The target is a GNAT family acetyltransferase from Clostridia, with the sequence: MLELKDFMPVNFLKKEKFTGSHNGMRFRMEKLDLDGEDGPRLGVTIWPEPYGYDATPEEEKEQQILSFDADGIAKGVDWLNEQFEGQKARWKAVSRG

The starting binder is an antibody Fv, with the sequence: VH: QVQLQESGPGLVKPSETLSLTCTVSGFLDSLTLLHWVRQAPGKGLEWLGVIWYSGDTDYNTPFTSRLTISVDTSKNQFSLKLSSVTAADTAVYYCARSDYKMDYHWGQGTLVTVSS VL: EIVLTQSPDFQSVTPKEKVTITCRASQSVLYSLHWYQQKPDQSPKLLIKHASTLLSGIPSRFSGSGSGTDFTLTINSLEAEDAATYYCQQYFYFPVTFGQGTKLEIK

Here is the predicted structure of the unmutated complex.
Amino acid sequence: MLELKDFMPVNFLKKEKFTGSHNGMRFRMEKLDLDGEDGPRLGVTIWPEPYGYDATPEEEKEQQILSFDADGIAKGVDWLNEQFEGQKARWKAVSRG
Amino acid sequence: QVQLQESGPGLVKPSETLSLTCTVSGFLDSLTLLHWVRQAPGKGLEWLGVIWYSGDTDYNTPFTSRLTISVDTSKNQFSLKLSSVTAADTAVYYCARSDYKMDYHWGQGTLVTVSS
Amino acid sequence: EIVLTQSPDFQSVTPKEKVTITCRASQSVLYSLHWYQQKPDQSPKLLIKHASTLLSGIPSRFSGSGSGTDFTLTINSLEAEDAATYYCQQYFYFPVTFGQGTKLEIK
Repeated sequence: MLELKDFMPVNFLKKEKFTGSHNGMRFRMEKLDLDGEDGPRLGVTIWPEPYGYDATPEEEKEQQILSFDADGIAKGVDWLNEQFEGQKARWKAVSRG
Repeated sequence: QVQLQESGPGLVKPSETLSLTCTVSGFLDSLTLLHWVRQAPGKGLEWLGVIWYSGDTDYNTPFTSRLTISVDTSKNQFSLKLSSVTAADTAVYYCARSDYKMDYHWGQGTLVTVSS
Repeated sequence: EIVLTQSPDFQSVTPKEKVTITCRASQSVLYSLHWYQQKPDQSPKLLIKHASTLLSGIPSRFSGSGSGTDFTLTINSLEAEDAATYYCQQYFYFPVTFGQGTKLEIK
């Protein structure tokens, strides 16, 4: 289970991307600057192992867009845990062990 | 062991530039942050700003016009310059190192007095 | 800017008693809060990181709790050496901010 306290705070996400893996599920949390919006959003993306973000086809990625603040990060971690449990077979299929 | 040591003049005249250097031991990487914090006599702690290993900076709002933080990765040093100082800038100045979880390592601090 | 408000500002306490210090943030900082102890003429010493994680070498009588906007530092059985000023610090947003401090004295 991914723990909220292990995730990057907003001050780092302004400049860095937080990337990780959880038993076959890869994820990235990052700042997004969306067209027509006055401020940044929080992008949370998942995709299957073994490849990194750029090497993974877009059709294998799923993304949630959230507020760029404490609430958004908390909801992002909840979403990651929900996707991990809700797609368990998908992640087991790529988790080599 | 991570160790930090502040150095620089202990006395600065009003209207001049306060200049300090911090020497940092240990590895620096892209997730390393280097901070300056100060504490006026009898007062609380005040964060001045930070520099990333990349050279990018973030300054506390009251200091954006007077503060420059820079880093020399070849010497494992970073510096503070605070221009146009007044007696209100008299404080113990600390350098500190952290990662993104802000596991801080603090220097010993150096007193800087602004006086004629 | 995140304002951290500590309570109390000052407390005179009897050894062996339980001490509770609170820190309230003006908006949520999740778990990104540290507690420091500072004795006269010394740099701040980190006691508790990430709201509740006790650093190695810190006595187990110290504990931290809370998340979001409300945080507590507890000293379960005060020792004379615990007389100091205590600060909370948030690092979730820049600028990094500190509470105004809580000074503990021994009766």

Residues are numbered sequentially along each chain, not by an antibody convention. All structures and binding outcomes described here come from calculation, and none has been measured.

The site combines the target's N-terminal stretch, from Leu4 to Phe18, with a helical patch around Ala70 and Ile73. In the starting model, the heavy chain covers target Met8, Phe12, Glu16 and Phe18 and forms salt bridges with Asp6 and Lys15. The light chain meets target Leu4, Lys5, Pro9, Val10 and Asn11, as well as the helical patch. Each design is made from, and compared with, the best one so far, called the reference, which is initially the starting Fv.

The first design carries light-chain Leu30Tyr, in CDR-L1, where the leucine rests against target Leu4, Ala70 and Ile73. Predicted binding is far weaker, and the mutation is dropped. No reliable bound arrangement emerges, so new contacts cannot be assigned, but this hydrophobic patch may have too little room for a long, hydroxyl-tipped ring.

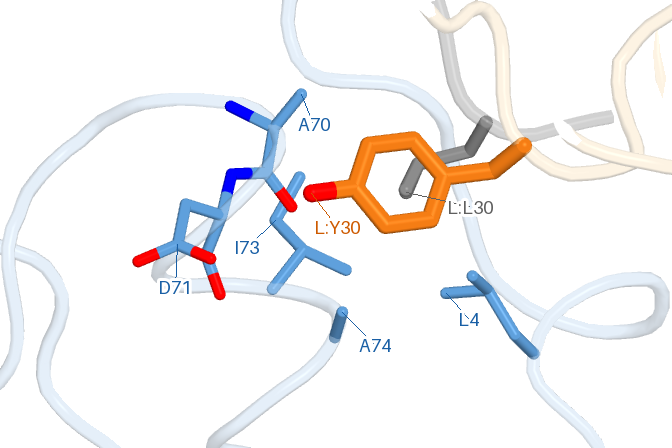
Light-chain Leu30Tyr near target Leu4, Ala70 and Ile73, with the old side chain in gray, the new one in orange and target residues in blue. Each close-up shows one of several predicted models, with close polar atoms joined by dashes; the text follows the consensus of the predictions, so the two can differ.

Light-chain Tyr91Phe removes a hydroxyl from a CDR-L3 residue whose backbone hydrogen-bonds to target Asn11. Predicted binding is essentially unchanged, and the reference keeps its tyrosine. The backbone bond persists, although heavy-chain Leu31 loses contact with target Glu16. The hydroxyl appears to contribute little.

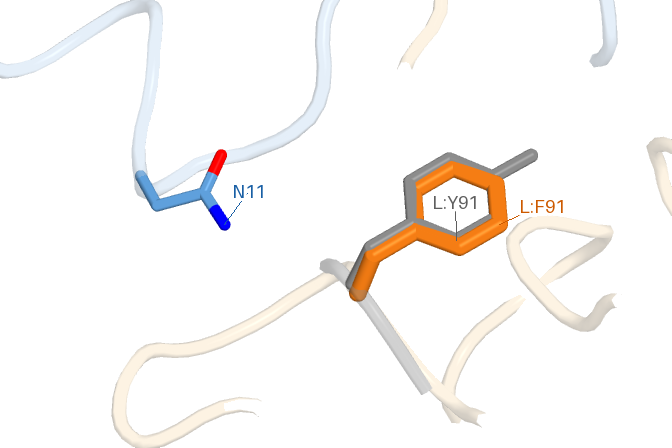
Light-chain Tyr91Phe beside target Asn11.

Light-chain Ser28Met and Phe92Lys are made together. Ser28, in CDR-L1, only grazes target Ala70, whereas Phe92, in CDR-L3, lies against Pro9, Val10, Asp69, Ala70 and Ile73 and shares backbone hydrogen bonds with Val10 and Asn11. The pair is strongly disfavored by the calculation and is set aside. The complex cannot be modelled with confidence. Placing a charge among largely nonpolar residues is a plausible cause, though the effects of the two mutations cannot be separated.

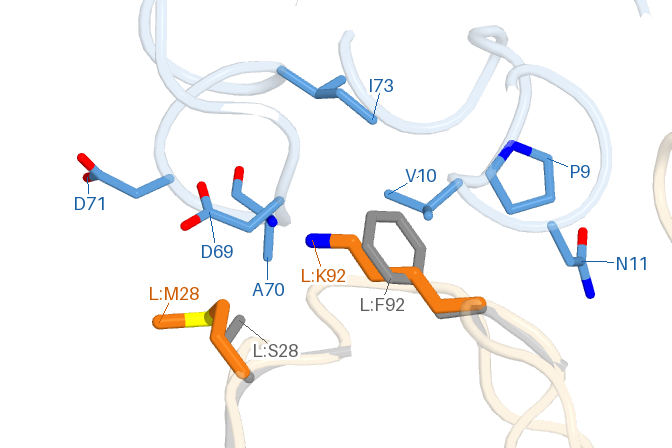
Light-chain Phe92Lys and Ser28Met laid onto the reference pose, with target Pro9, Val10, Ala70 and Ile73.

Light-chain Tyr93Asp alters a CDR-L3 residue that touches target Val10 and hydrogen-bonds to the backbone of Ala70. This design is predicted to bind much more tightly and becomes the reference. The aspartate keeps the Val10 contact and exchanges the hydrogen bond for a salt bridge with target Lys14, while heavy-chain Leu31 gains contact with target Phe12. Pairing with the lysine's positive charge is the likely source of the gain.

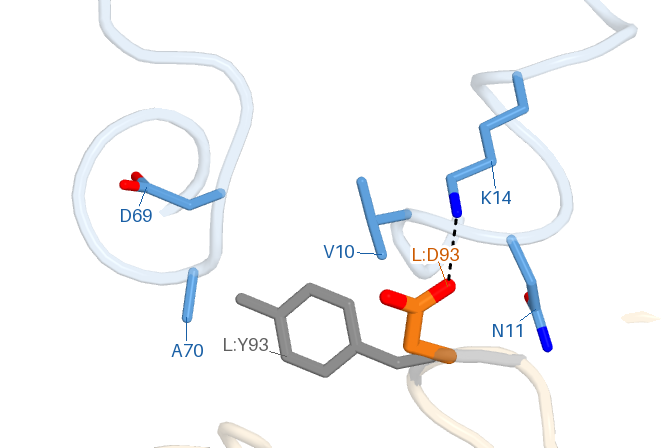
Light-chain Tyr93Asp with target Val10, Lys14 and Ala70.

The next design combines light-chain Leu30Trp and Phe92Val. Both original residues touch target Ala70 and Ile73, with the leucine also reaching Leu4 and the phenylalanine Pro9 and Val10. It comes out far behind in the prediction, and neither mutation is kept. The binder's placement is uncertain. Tryptophan may crowd the shared patch and valine may leave it underfilled, and either could account for the result.

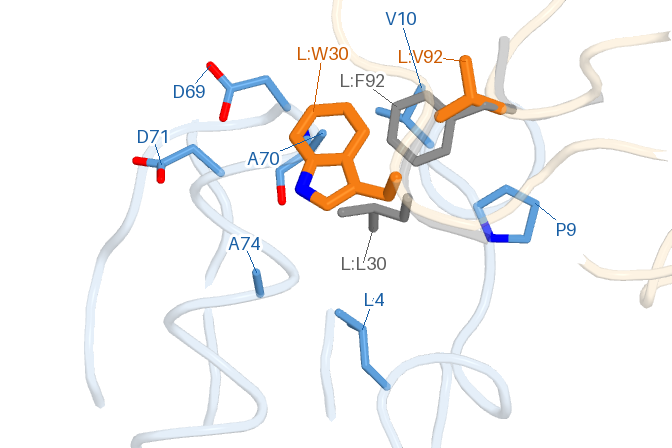
Light-chain Leu30Trp and Phe92Val superimposed on the reference pose, near target Leu4, Pro9, Val10 and Ala70.

Light-chain Phe92Leu changes only the ring that sits among target Pro9, Val10, Ala70 and Ile73. The mutation is predicted to impair binding severely, so phenylalanine stays. There is no dependable model of the new contacts. Since leucine is also nonpolar, hydrophobicity alone seems insufficient here, and the size and flat shape of the ring probably matter.

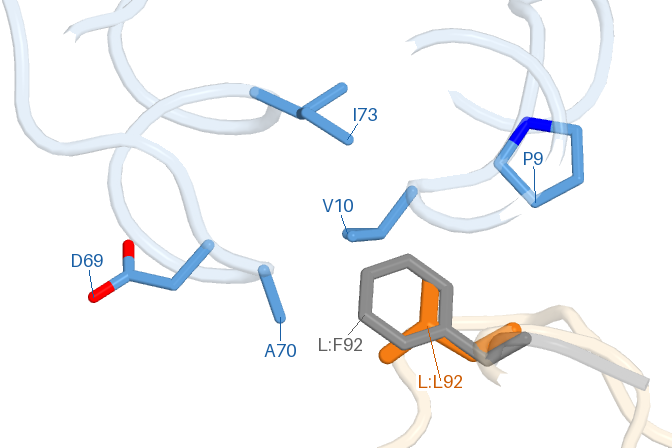
Light-chain Phe92Leu among target Pro9, Val10, Ala70 and Ile73.

Heavy-chain Trp52Val is paired with light-chain Phe92Val. The CDR-H2 tryptophan lies against target Phe12 and Lys15, and the phenylalanine spans Pro9, Val10 and the helical patch. Predicted binding is much weaker, and the reference stands. The calculation settles on no trustworthy complex. Shrinking both aromatic residues presumably removes considerable packing, but given the sensitivity of light-chain position 92, the result says little about Trp52 itself.

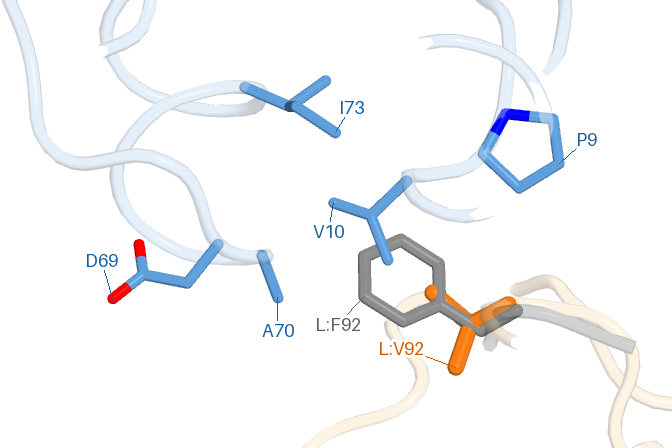
Light-chain Phe92Val, from the double mutant laid onto the reference pose, with target Pro9, Val10, Ala70 and Ile73.

In CDR-H3, heavy-chain Asp99Tyr replaces a residue in marginal contact with target Phe12. The design is predicted to bind more weakly and is not retained. The tyrosine finds no stable partner on the target, and heavy-chain Leu31, Leu33 and Tyr100 lose their respective contacts with target Glu16, Phe12 and Met8. The aspartate may help to position the surrounding loops, or the larger ring may displace them.

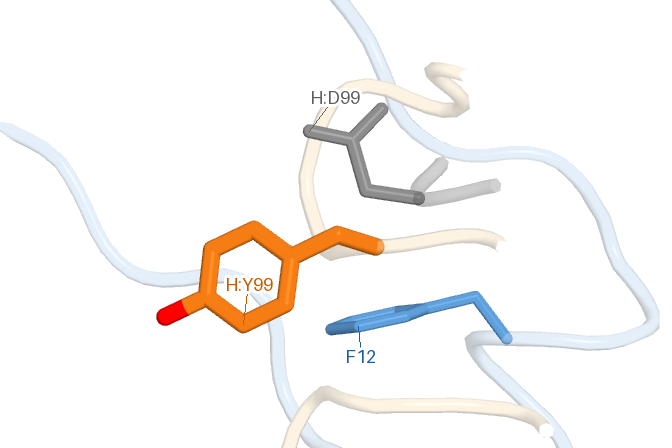
Heavy-chain Asp99Tyr near target Phe12.

Light-chain Tyr91Ser removes the ring from the residue whose backbone bonds to target Asn11. It is favored by the calculation, and Ser91 joins Asp93 in the reference. The backbone bond remains and heavy-chain Leu31 loses its contact with target Phe12, so the contacts do not explain the gain. As phenylalanine and tyrosine behave alike here, one possibility is that a small side chain lets CDR-L3 settle more easily.

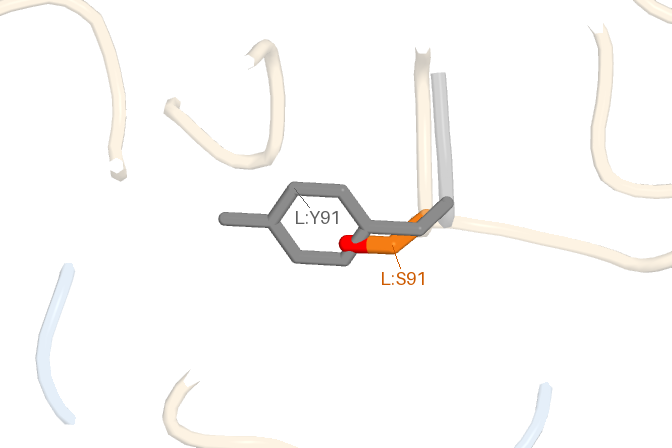
Light-chain Tyr91Ser, with no target residue close enough to be drawn.

Heavy-chain Asp56Gln and light-chain His50Trp are introduced together. Asp56, in CDR-H2, forms a salt bridge with target Lys15, while His50, in CDR-L2, just brushes target Lys5. The combination is predicted to impair binding greatly and is discarded. The glutamine scarcely reaches Lys15, the tryptophan makes no consistent target contact, and heavy-chain Tyr100 parts from target Phe18. Loss of the charge pair is a likely contributor, although the added bulk of tryptophan could also be responsible.

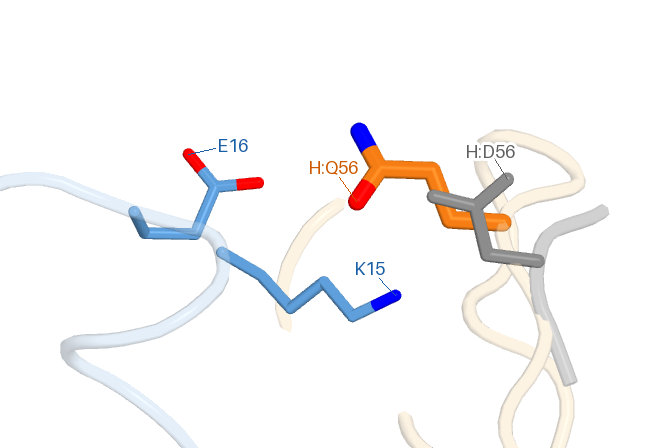
Heavy-chain Asp56Gln with target Lys15 and Glu16.

Light-chain Ser32Asp places a charge at a CDR-L1 position that lightly touches target Pro9. The prediction is about level with the reference, which retains serine. Aspartate makes the same marginal contact and forms no salt bridge, which may be why it has so little effect.

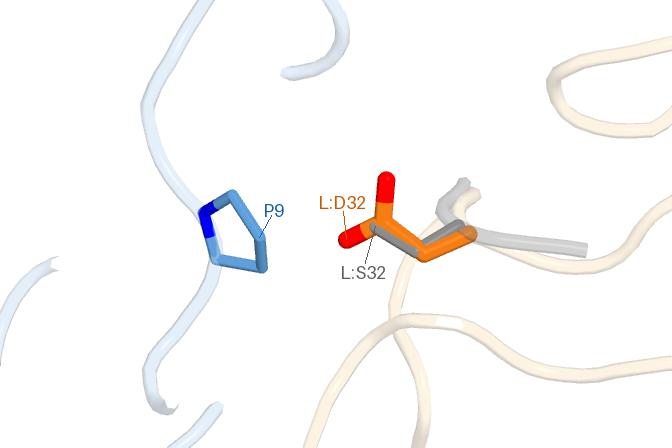
Light-chain Ser32Asp beside target Pro9.

Light-chain Asp93Leu replaces the residue that contacts target Val10 and pairs with Lys14. Predicted binding is far weaker, and aspartate is kept. Leucine still touches Val10 but cannot form the salt bridge. With both tyrosine and leucine well behind aspartate, the negative charge appears to be what distinguishes it.

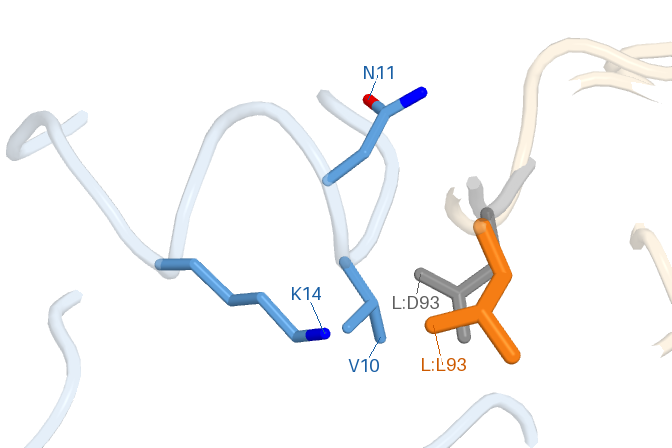
Light-chain Asp93Leu with target Val10, Asn11 and Lys14.

Light-chain Phe92Tyr adds a hydroxyl to the ring lying against target Pro9, Val10, Ala70 and Ile73. The calculation strongly disfavors it, leaving the reference unchanged. Tyrosine preserves the backbone hydrogen bonds and adds a bond to the backbone of Ala70, but no longer contacts Ile73. Accommodating a polar group probably shifts the ring and carries a desolvation cost that the new bond does not repay.

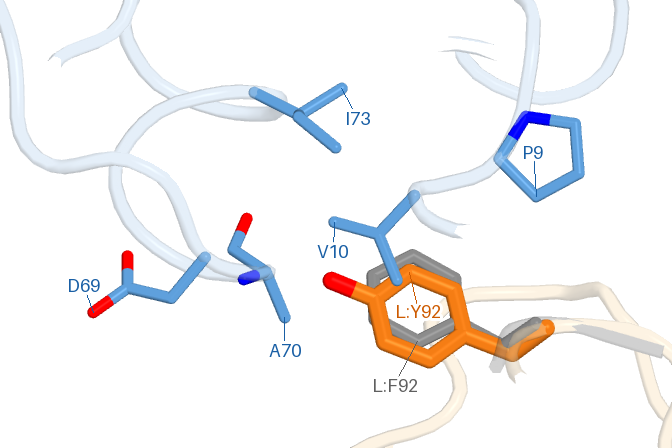
Light-chain Phe92Tyr among target Pro9, Val10, Ala70 and Ile73.

Heavy-chain Leu33Trp enlarges a CDR-H1 residue that rests on target Phe12. This design comes out behind in the prediction and is not carried forward. Tryptophan reaches target Asn11 as well as Phe12, but heavy-chain Trp52 loses Phe12 and heavy-chain Tyr100 loses Phe18. The larger ring seems to gain its contact at the expense of its neighbors.

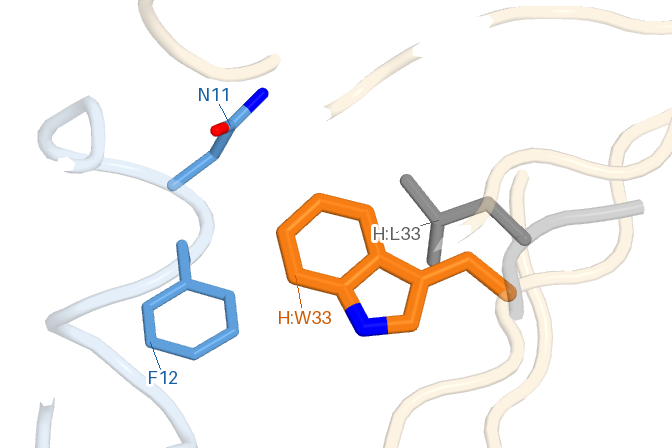
Heavy-chain Leu33Trp with target Asn11 and Phe12.

Light-chain Tyr31Ile and Ser32Trp change adjacent CDR-L1 residues, the first lying against target Leu4 and Lys5 and the second at the edge of Pro9. Together they are predicted to improve binding, and both enter the reference. Isoleucine keeps the tyrosine's contacts, tryptophan covers target Leu4, Met8 and Pro9, and light-chain His50 now settles against target Lys5. Fuller burial of this nonpolar surface is a reasonable explanation, but neither mutation is tested alone, so the credit belongs to the pair.

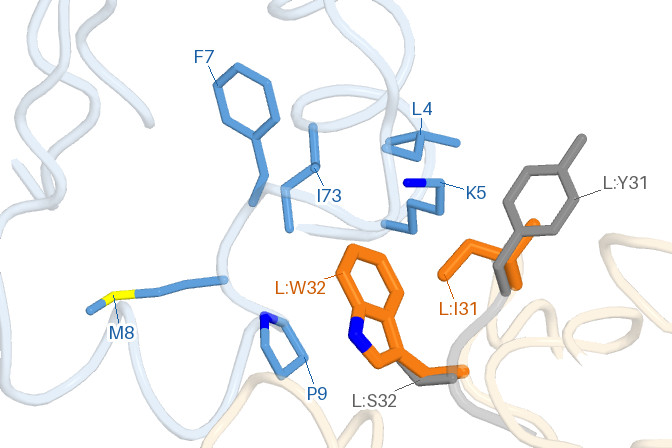
Light-chain Tyr31Ile and Ser32Trp with target Leu4, Lys5, Met8 and Pro9.

Heavy-chain Ser30Tyr alters a CDR-H1 residue that only skims target Glu16. Predicted binding stays much the same, and the mutation is not adopted. Tyrosine makes fuller contact with Glu16, while heavy-chain Leu31 loses contact with target Met8. The two changes may offset each other.

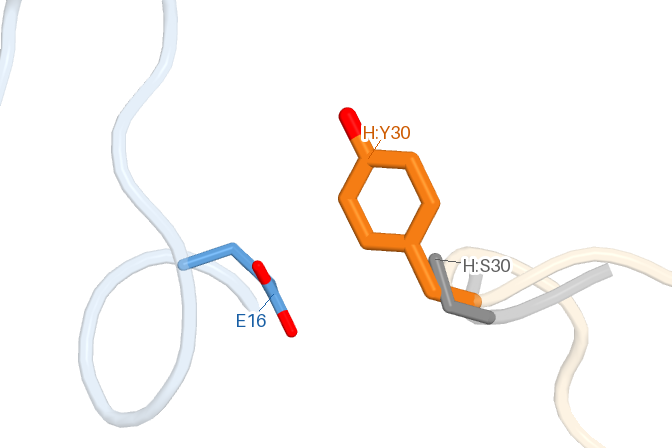
Heavy-chain Ser30Tyr beside target Glu16.

The best design overall carries light-chain Tyr31Ile, Ser32Trp, Tyr91Ser and Tyr93Asp, with the heavy chain unchanged. It is predicted to bind far more tightly than the starting Fv, and its interface is modelled with confidence.

Its sequence is: VH: QVQLQESGPGLVKPSETLSLTCTVSGFLDSLTLLHWVRQAPGKGLEWLGVIWYSGDTDYNTPFTSRLTISVDTSKNQFSLKLSSVTAADTAVYYCARSDYKMDYHWGQGTLVTVSS VL: EIVLTQSPDFQSVTPKEKVTITCRASQSVLIWLHWYQQKPDQSPKLLIKHASTLLSGIPSRFSGSGSGTDFTLTINSLEAEDAATYYCQQSFDFPVTFGQGTKLEIK

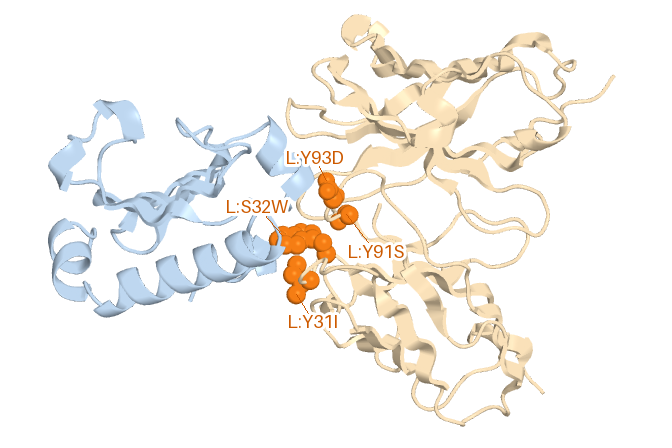
The whole final complex, with the target in pale blue, the binder in pale orange and the side chains that differ from the start as orange spheres.

Against this target, the predictions favor close nonpolar packing flanked by acidic residues that meet the target's lysines. The clearest preferences lie in CDR-L3: phenylalanine at light-chain position 92, against target Pro9, Val10, Ala70 and Ile73, and aspartate at 93, opposite target Lys14. Light-chain position 91 binds through its backbone and does better with serine than with tyrosine. In CDR-L1, the calculations favor Leu30 on the helical patch, and Ile31 together with Trp32 over target Leu4, Lys5, Met8 and Pro9. Heavy-chain Leu33, Trp52 and Tyr100 supply hydrophobic side chains around target Phe12, and heavy-chain Asp56 pairs with target Lys15, although the individual contributions of the last three are untested.

The predictions argue against making light-chain Phe92 smaller or more polar, even by a hydroxyl, and against giving up the charge at light-chain position 93. They also disfavor the large aromatic residues tried at light-chain position 30 and heavy-chain positions 33 and 99. Added bulk is favored here only when it covers more nonpolar target surface while leaving the neighboring contacts intact.